Client: My target is a Spiroplasma lipoprotein, possibly just one domain of it: MKKILSILGTINLLWISTTSLVSCHDSNTFTEKTNDVGEWKGVSLPLNYFIKNNDNKYYAISHLQQNNWIINLFYNDNNLNKLVLEPNYKVWQWKLDTIPNLPKINKQGNIVLE

My starting nanobody is: QVQLQESGGGLVQAGGSLRLSCAASGGTISHLYLAWFRQAPGKAREFAAGIDLNGNSTDYEDSVKGRFTISRDNAKNTMYLQMNSLKPEDTAVYYCAAGKIWQDGYGRPPENYDYWGKGTQVTVSS

Co-folded model of the target and the binder:
Amino acid sequence: MKKILSILGTINLLWISTTSLVSCHDSNTFTEKTNDVGEWKGVSLPLNYFIKNNDNKYYAISHLQQNNWIINLFYNDNNLNKLVLEPNYKVWQWKLDTIPNLPKINKQGNIVLE
Amino acid sequence: QVQLQESGGGLVQAGGSLRLSCAASGGTISHLYLAWFRQAPGKAREFAAGIDLNGNSTDYEDSVKGRFTISRDNAKNTMYLQMNSLKPEDTAVYYCAAGKIWQDGYGRPPENYDYWGKGTQVTVSS
């Protein structure tokens, strides 16, 4: 427990050299860029997007779990639990006002049309 | 906040039928993945049937496939479970559940569901 404070103190001495770490944040602050597929608009979102924004749109998100791509579908409204994104998530926004079906994905985790 | 209430349970003889209803209030089910779970005495709550947001895709646990039919009526804010050819092994408390996130065609883990009813008893006598 007290060892953590000593490590942080040592890290604070290296803090002066961490200006390059601030510049490295850009690659880890947005989700992967995706391409449009049918009525799914490819988007790249800040990792905290769903915490800060309730835009009343459907989203599809694929991510790698245990070497398998899985896909999730949800509606972004006030009832959504806080969802924190990761940079390797692939994200699409539904373009229409209709209720989408859960899309299929290929072995690279990208939406494919049936 | 969505609140779920089951109805339609009761006592039925083996081979009979029941129709369960799950009425929602405090919010719409139109954006939610819906499911029925059941819990027999002394057992864990287990998945029985699930249905996607618009009713186009359904999923059934093997032991109920062909006998149970899940459906939804988004305009009435209600989900249904038609249970036919009932067996004593179907005796359980049946719970309706709703989830905000629909995962890859299989919403089977109960941990993925955000809203739960209080349950309705179904008893199938031999």

Where does it sit?

Consultant: Numbering each chain sequentially, CDR3 pairs backbone to backbone with the target's Ile70–Tyr75 strand and reaches its Asn79 and Leu102. CDR1 meets target Tyr58 and Tyr75, while CDR2 meets target Tyr58, Ile99 and Asn101. All structures and binding effects here are computed estimates that await experimental testing.

Client: Is binding preserved with Lys100Arg+Ile101Leu+Gln103Glu, in CDR3?

Consultant: No, predicted binding is greatly reduced. The original residues touch target Asn79, Asn72 and Ile70, but the variant has no reliable placement, so contacts cannot explain the loss.

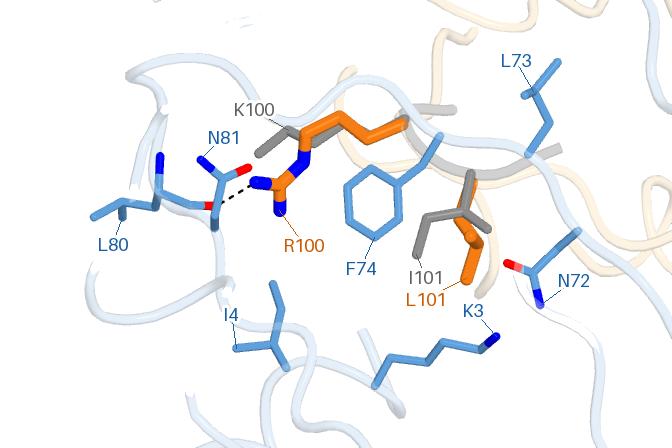
Lys100Arg and Ile101Leu near target Asn72 and Phe74, with old side chains gray, new ones orange and target residues blue. Dashes in these pictures mark polar contacts in a single prediction; the text goes by what most predictions agree on, which may be fewer bonds.

Client: What is your verdict on His31Ile+Asn54Gln+Trp102Phe, across all three CDRs?

Consultant: Very unfavourable; predicted binding plunges. No convincing pose emerges. Isoleucine cannot reproduce His31's hydrogen bond to target Tyr58, which may contribute.

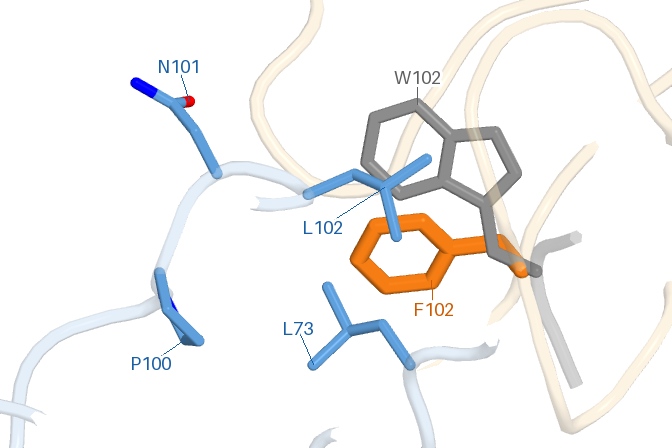
Trp102Phe, laid onto the earlier pose, near target Leu73 and Leu102.

Client: Does His31Asn+Leu53Trp, in CDR1 and CDR2, make a weaker binder?

Consultant: Yes, much weaker in the prediction. Leu53 rests against target Tyr58 and Ile99, where tryptophan may be too bulky, though the variant's position is too uncertain to tell.

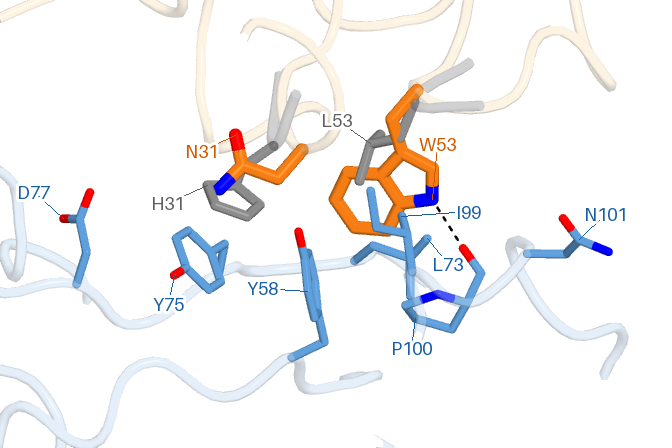
Leu53Trp and His31Asn near target Tyr58, Tyr75 and Ile99.

Client: Does His31Phe+Asp114Tyr+Tyr115Arg weaken or strengthen binding?

Consultant: It sharply weakens predicted binding, leaving no dependable pose. Phenylalanine keeps a ring but lacks histidine's hydrogen-bonding nitrogens. The two CDR3 positions start with little target contact.

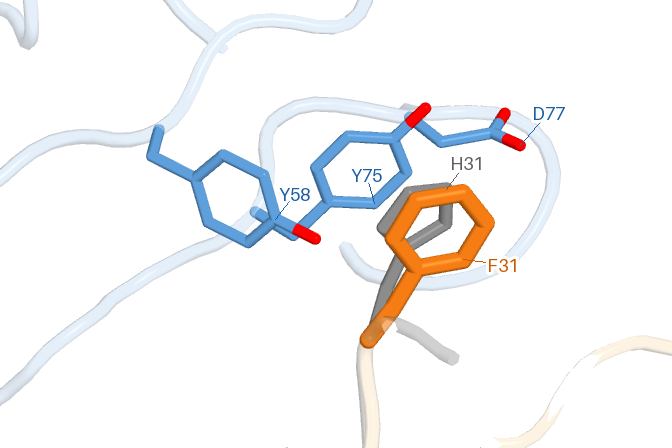
His31Phe near target Tyr58 and Tyr75.

Client: Say whether Leu53Ile+Asp114Ile hurts or helps.

Consultant: It hurts badly in the prediction, and the complex is unresolved. Isoleucine branches nearer the backbone than leucine and might fit poorly beside target Tyr58, but removing the binder's charge at 114 could also matter.

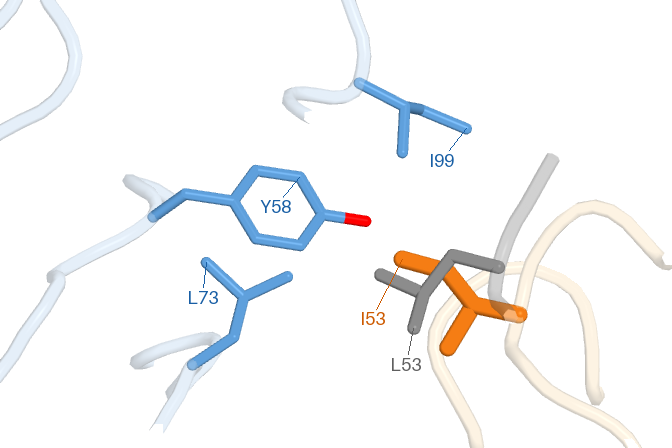
Leu53Ile near target Tyr58 and Ile99.

Client: Is binding preserved with Lys100Arg+Asp104Leu?

Consultant: Yes, predicted binding is essentially preserved. Arginine keeps the hydrogen bond to target Asn79's backbone. Position 104 loses its backbone bond to target Ile71, while binder Ile101 gains contact with target Leu8, perhaps compensating. The starting design remains the best so far.

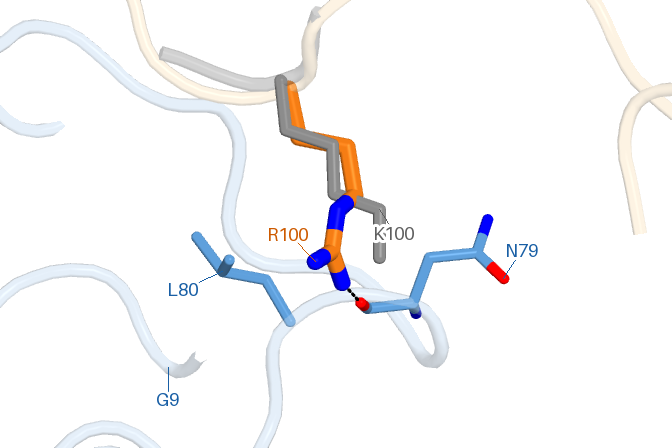
Lys100Arg near target Asn79 and Leu80, with the old binder laid onto the new pose.

Client: Your verdict on His31Arg+Trp102Phe+Asp104Met?

Consultant: Very unfavourable; computed binding falls, with no trustworthy pose. Trp102 lies against target Leu73 and Leu102, and a smaller ring may cover them less well, although His31 changes too.

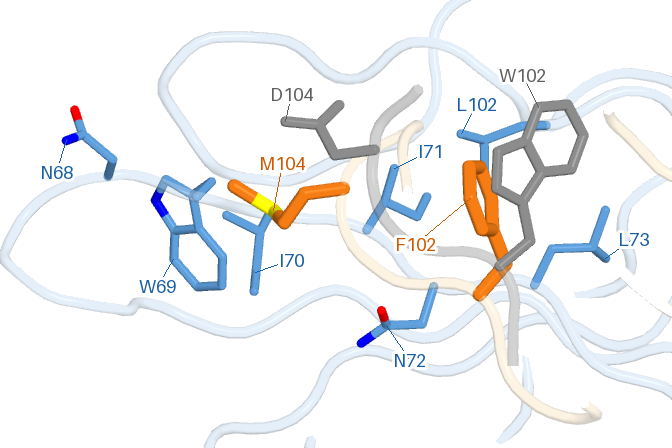
Trp102Phe and Asp104Met, laid onto the earlier pose, near target Ile71 and Leu73.

Client: I wonder whether Asp52Leu+Asn54Leu+Asp114Gln makes a weaker binder.

Consultant: Yes, far weaker as modelled, with no settled placement. In CDR2, Asp52 grazes target Asn101 and Asn54 hydrogen-bonds to it, so leucines plausibly suit this polar spot poorly.

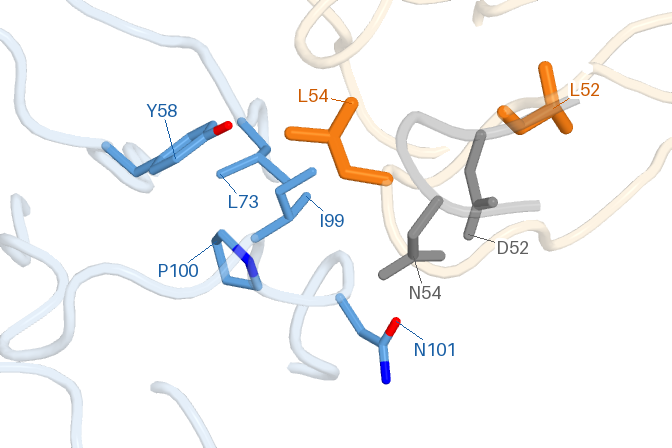
Asn54Leu and Asp52Leu, laid onto the earlier pose, near target Ile99 and Asn101.

Client: Does Leu53Trp+Trp102Met+Asp104Met weaken or strengthen it?

Consultant: Predicted binding weakens greatly. Flexible methionine replaces the broad ring against target Leu73, and position 53 gains bulk, but without a credible pose I cannot assign blame.

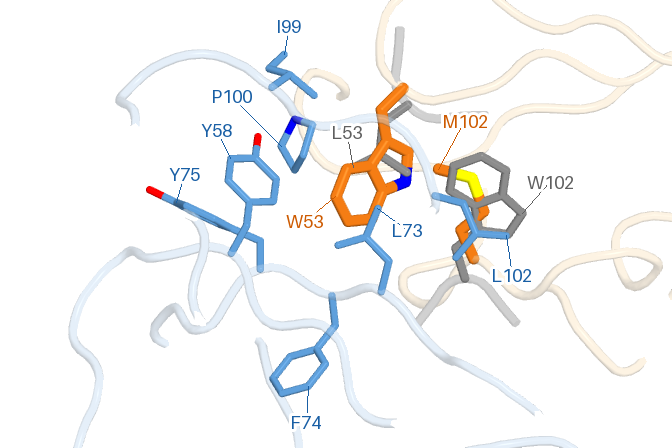
Leu53Trp and Trp102Met near target Tyr58, Leu73 and Leu102.

Client: Does Lys100Asn+Ile101Leu+Gln103Tyr hurt or help?

Consultant: It hurts predicted binding. The binder shifts: position 100 trades its hydrogen bond with target Asn79 for contact with Asn81, and 101 moves from target Asn72 to Phe74. Tyr103 keeps target Asn72 but loses Ile70. Asparagine may be too short for the original bond.

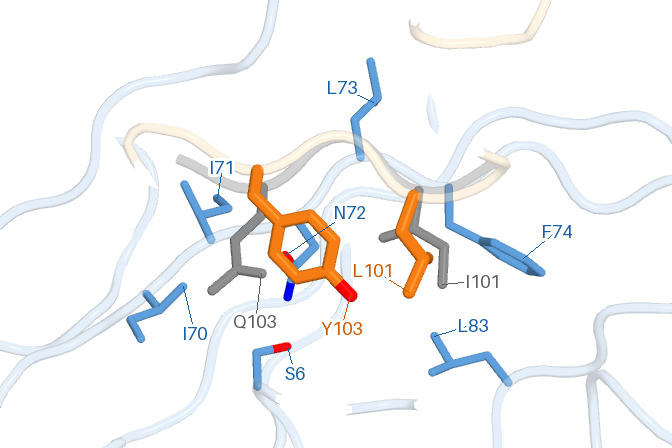
Gln103Tyr and Ile101Leu near target Asn72 and Phe74.

Client: Is binding preserved with Leu53Ala+Asp104Asn+Asp114Glu?

Consultant: No, predicted binding is reduced. In a shifted pose, Ala53 only brushes target Tyr58 and Ile99, Asn104 lacks the backbone bond to target Ile71, and binder Trp102 stops packing against target Leu73. Gains, including Glu114's hydrogen bond to target Asn81, apparently fall short.

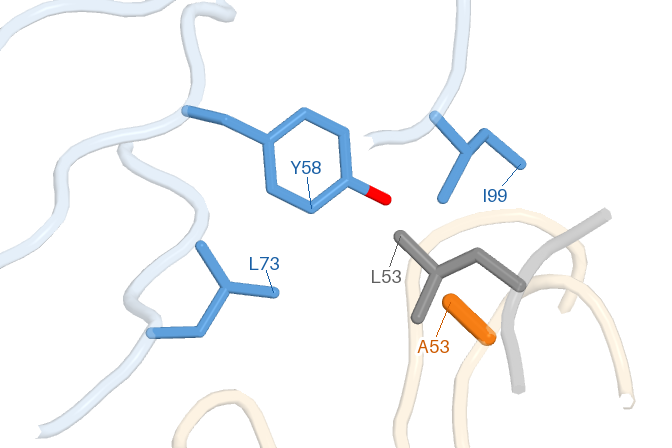
Leu53Ala near target Tyr58 and Ile99.

Client: What verdict would you give Leu53Pro+Gln103Ser?

Consultant: Favourable; predicted binding goes up, making this the best design so far. Where glutamine only packed, Ser103 hydrogen-bonds to target Asn72 and Ile71's backbone, so a short hydroxyl seems to suit this strand. Pro53 gives up most of leucine's contact, but binder His31 and Trp102 now pack against target Tyr58, and binder Asn54 bonds to target Pro100's backbone. Either substitution could be responsible.

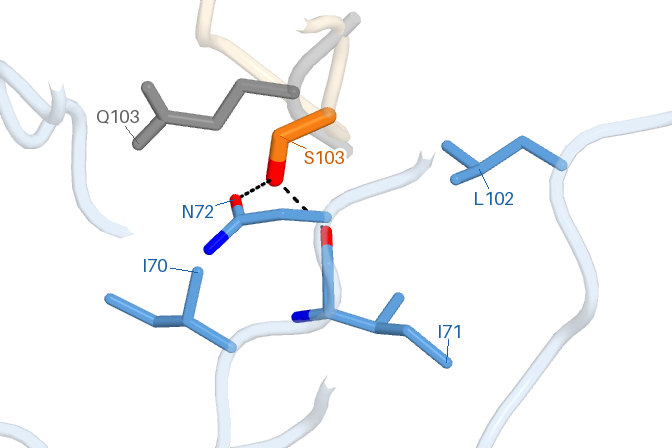
Gln103Ser near target Ile71 and Asn72, with the old binder laid onto the new pose.

Client: Building on that, does Ser30Arg+Gly99Leu+Lys100Arg make a weaker binder?

Consultant: Not weaker; it is predicted to be stronger, and becomes the best design so far. CDR1's Arg30 lies against target Ile99, which serine hardly reached, as now does binder Pro53. That added packing may help. In CDR3, Leu99 makes no steady contact, and Arg100 keeps the bond to target Asn79 while losing one to Asn81.

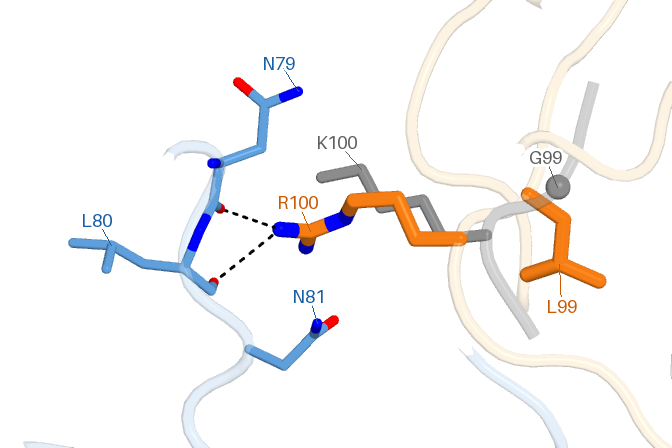
Lys100Arg and Gly99Leu near target Asn79 and Asn81.

Client: From there, does Arg30Phe+Trp102Tyr+Ser103Thr weaken or strengthen binding?

Consultant: It greatly weakens predicted binding. Phe30 still touches target Ile99, but the pose shifts. Tyr102 keeps the backbone bond to target Leu73 while its packing moves to Leu102, and Thr103 bonds to target Ile71 instead of Asn72. Losing tryptophan's coverage of target Leu73 may matter.

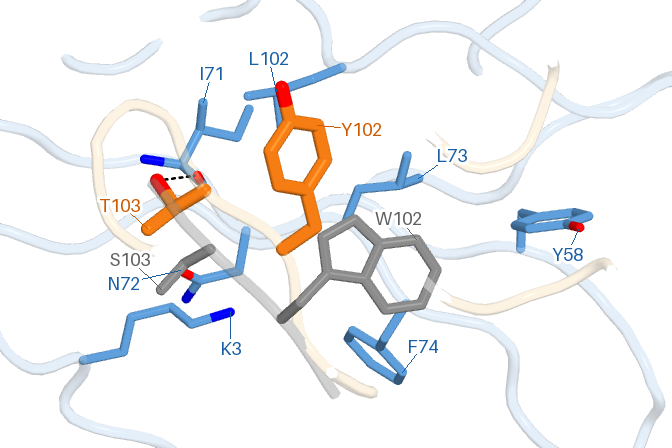
Trp102Tyr and Ser103Thr near target Asn72, Leu73 and Leu102.

Client: Say whether His31Lys+Asp104Glu+Tyr106Trp hurts or helps.

Consultant: It hurts predicted binding severely. Lys31 forms a salt bridge with target Asp77 but loses histidine's hydrogen bond and packing with target Tyr58, a seemingly poor trade. In CDR3, Glu104 stays marginal, and Trp106 leaves target Ser6 and merely skims Ile70 and Asn72.

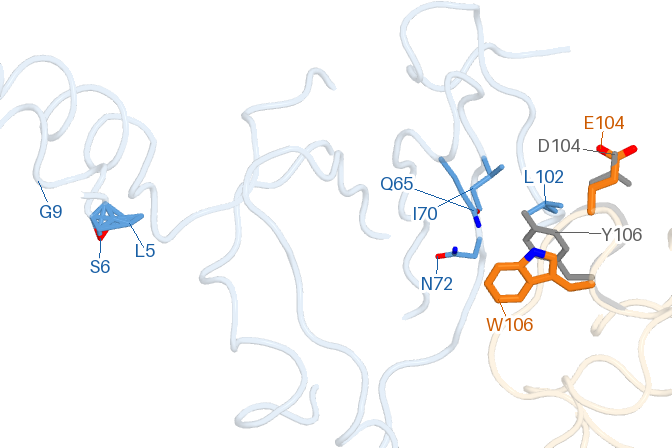
Tyr106Trp and Asp104Glu near target Ser6, Ile70 and Asn72.

Client: Is binding preserved with Ile101Arg+Tyr106Val+Tyr115Arg?

Consultant: No, predicted binding drops steeply. Arg101 retains target Phe74 but loses Asn72, and neither Val106 nor Arg115 holds a contact. As the binder moves, its Arg100 and Ser103 lose their bonds to target Asn79 and Asn72, suggesting that CDR3 is less well seated.

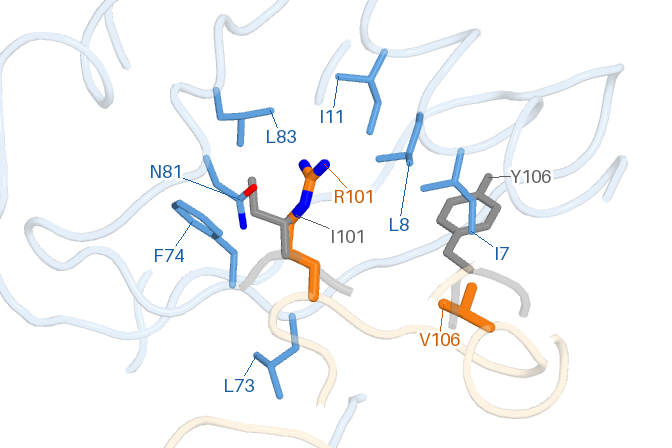
Ile101Arg and Tyr106Val near target Leu8 and Phe74.

Client: Your verdict on Asp52Ser+Asp104Glu+Tyr106Trp?

Consultant: Favourable; predicted binding rises, and these substitutions are kept. Trp106 now spreads across target Met1, Lys3, Ile70 and Asn72, and binder Asn112's backbone bonds to target Lys3. Ser52 has no steady contact and Glu104 little. The same CDR3 pair fares badly alongside His31Lys, so keeping His31, adding Ser52, or both probably make the difference.

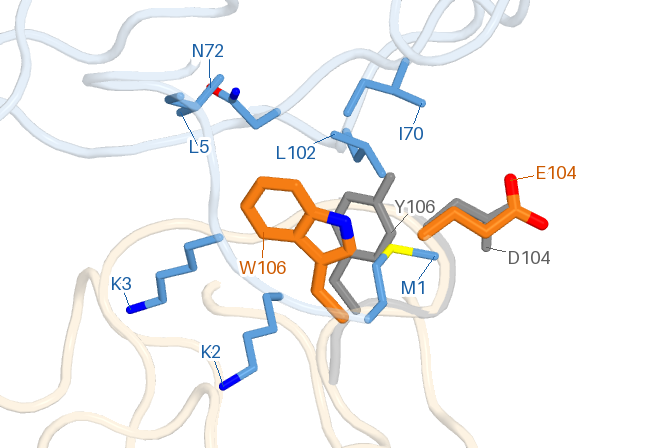
Tyr106Trp and Asp104Glu near target Met1, Lys3, Ile70 and Asn72.

Client: Which design is best overall?

Consultant: That one, with a confidently modelled interface and far better predicted binding than the start. It carries Ser30Arg+Asp52Ser+Leu53Pro+Gly99Leu+Lys100Arg+Gln103Ser+Asp104Glu+Tyr106Trp.

Its sequence is: QVQLQESGGGLVQAGGSLRLSCAASGGTIRHLYLAWFRQAPGKAREFAAGISPNGNSTDYEDSVKGRFTISRDNAKNTMYLQMNSLKPEDTAVYYCAALRIWSEGWGRPPENYDYWGKGTQVTVSS

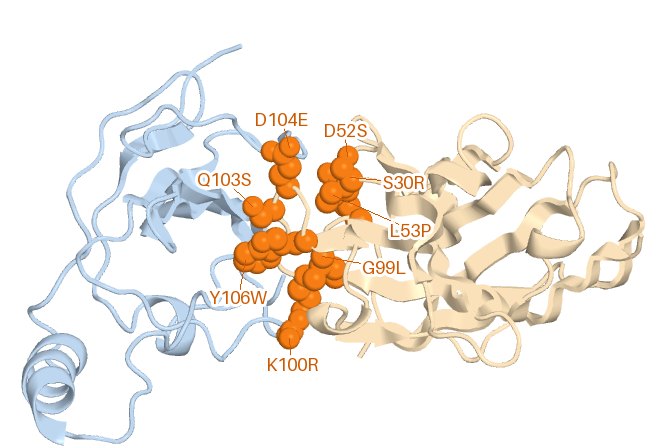
The final complex, with the target pale blue, the binder pale orange and side chains that differ from the start as orange spheres.

Client: So what does this target want from a binder?

Consultant: The predictions favour a CDR3 fitted along the target strand: hydrophobic Ile101 against target Phe74 and Leu80, broad Trp102 bonding to Leu73's backbone and covering Leu73 and Leu102, and small, polar Ser103 bonding to Ile71's backbone. A long basic residue at 100 reaches target Asn79. In the final design, a large ring at 106 covers target Met1, Lys3 and Ile70, and Asp114 pairs with target Lys3.

In the other loops, they favour His31's hydrogen-bonding ring at target Tyr58 and Tyr75, Arg30's long chain against target Ile99, and the amides of Asn54 and Asn56 at target Asn101.

They argue against replacing binder His31, Ile101, Trp102 or Asn54, or putting tryptophan at 53. Every variant changes several positions, though, so these preferences for individual residues remain inferences.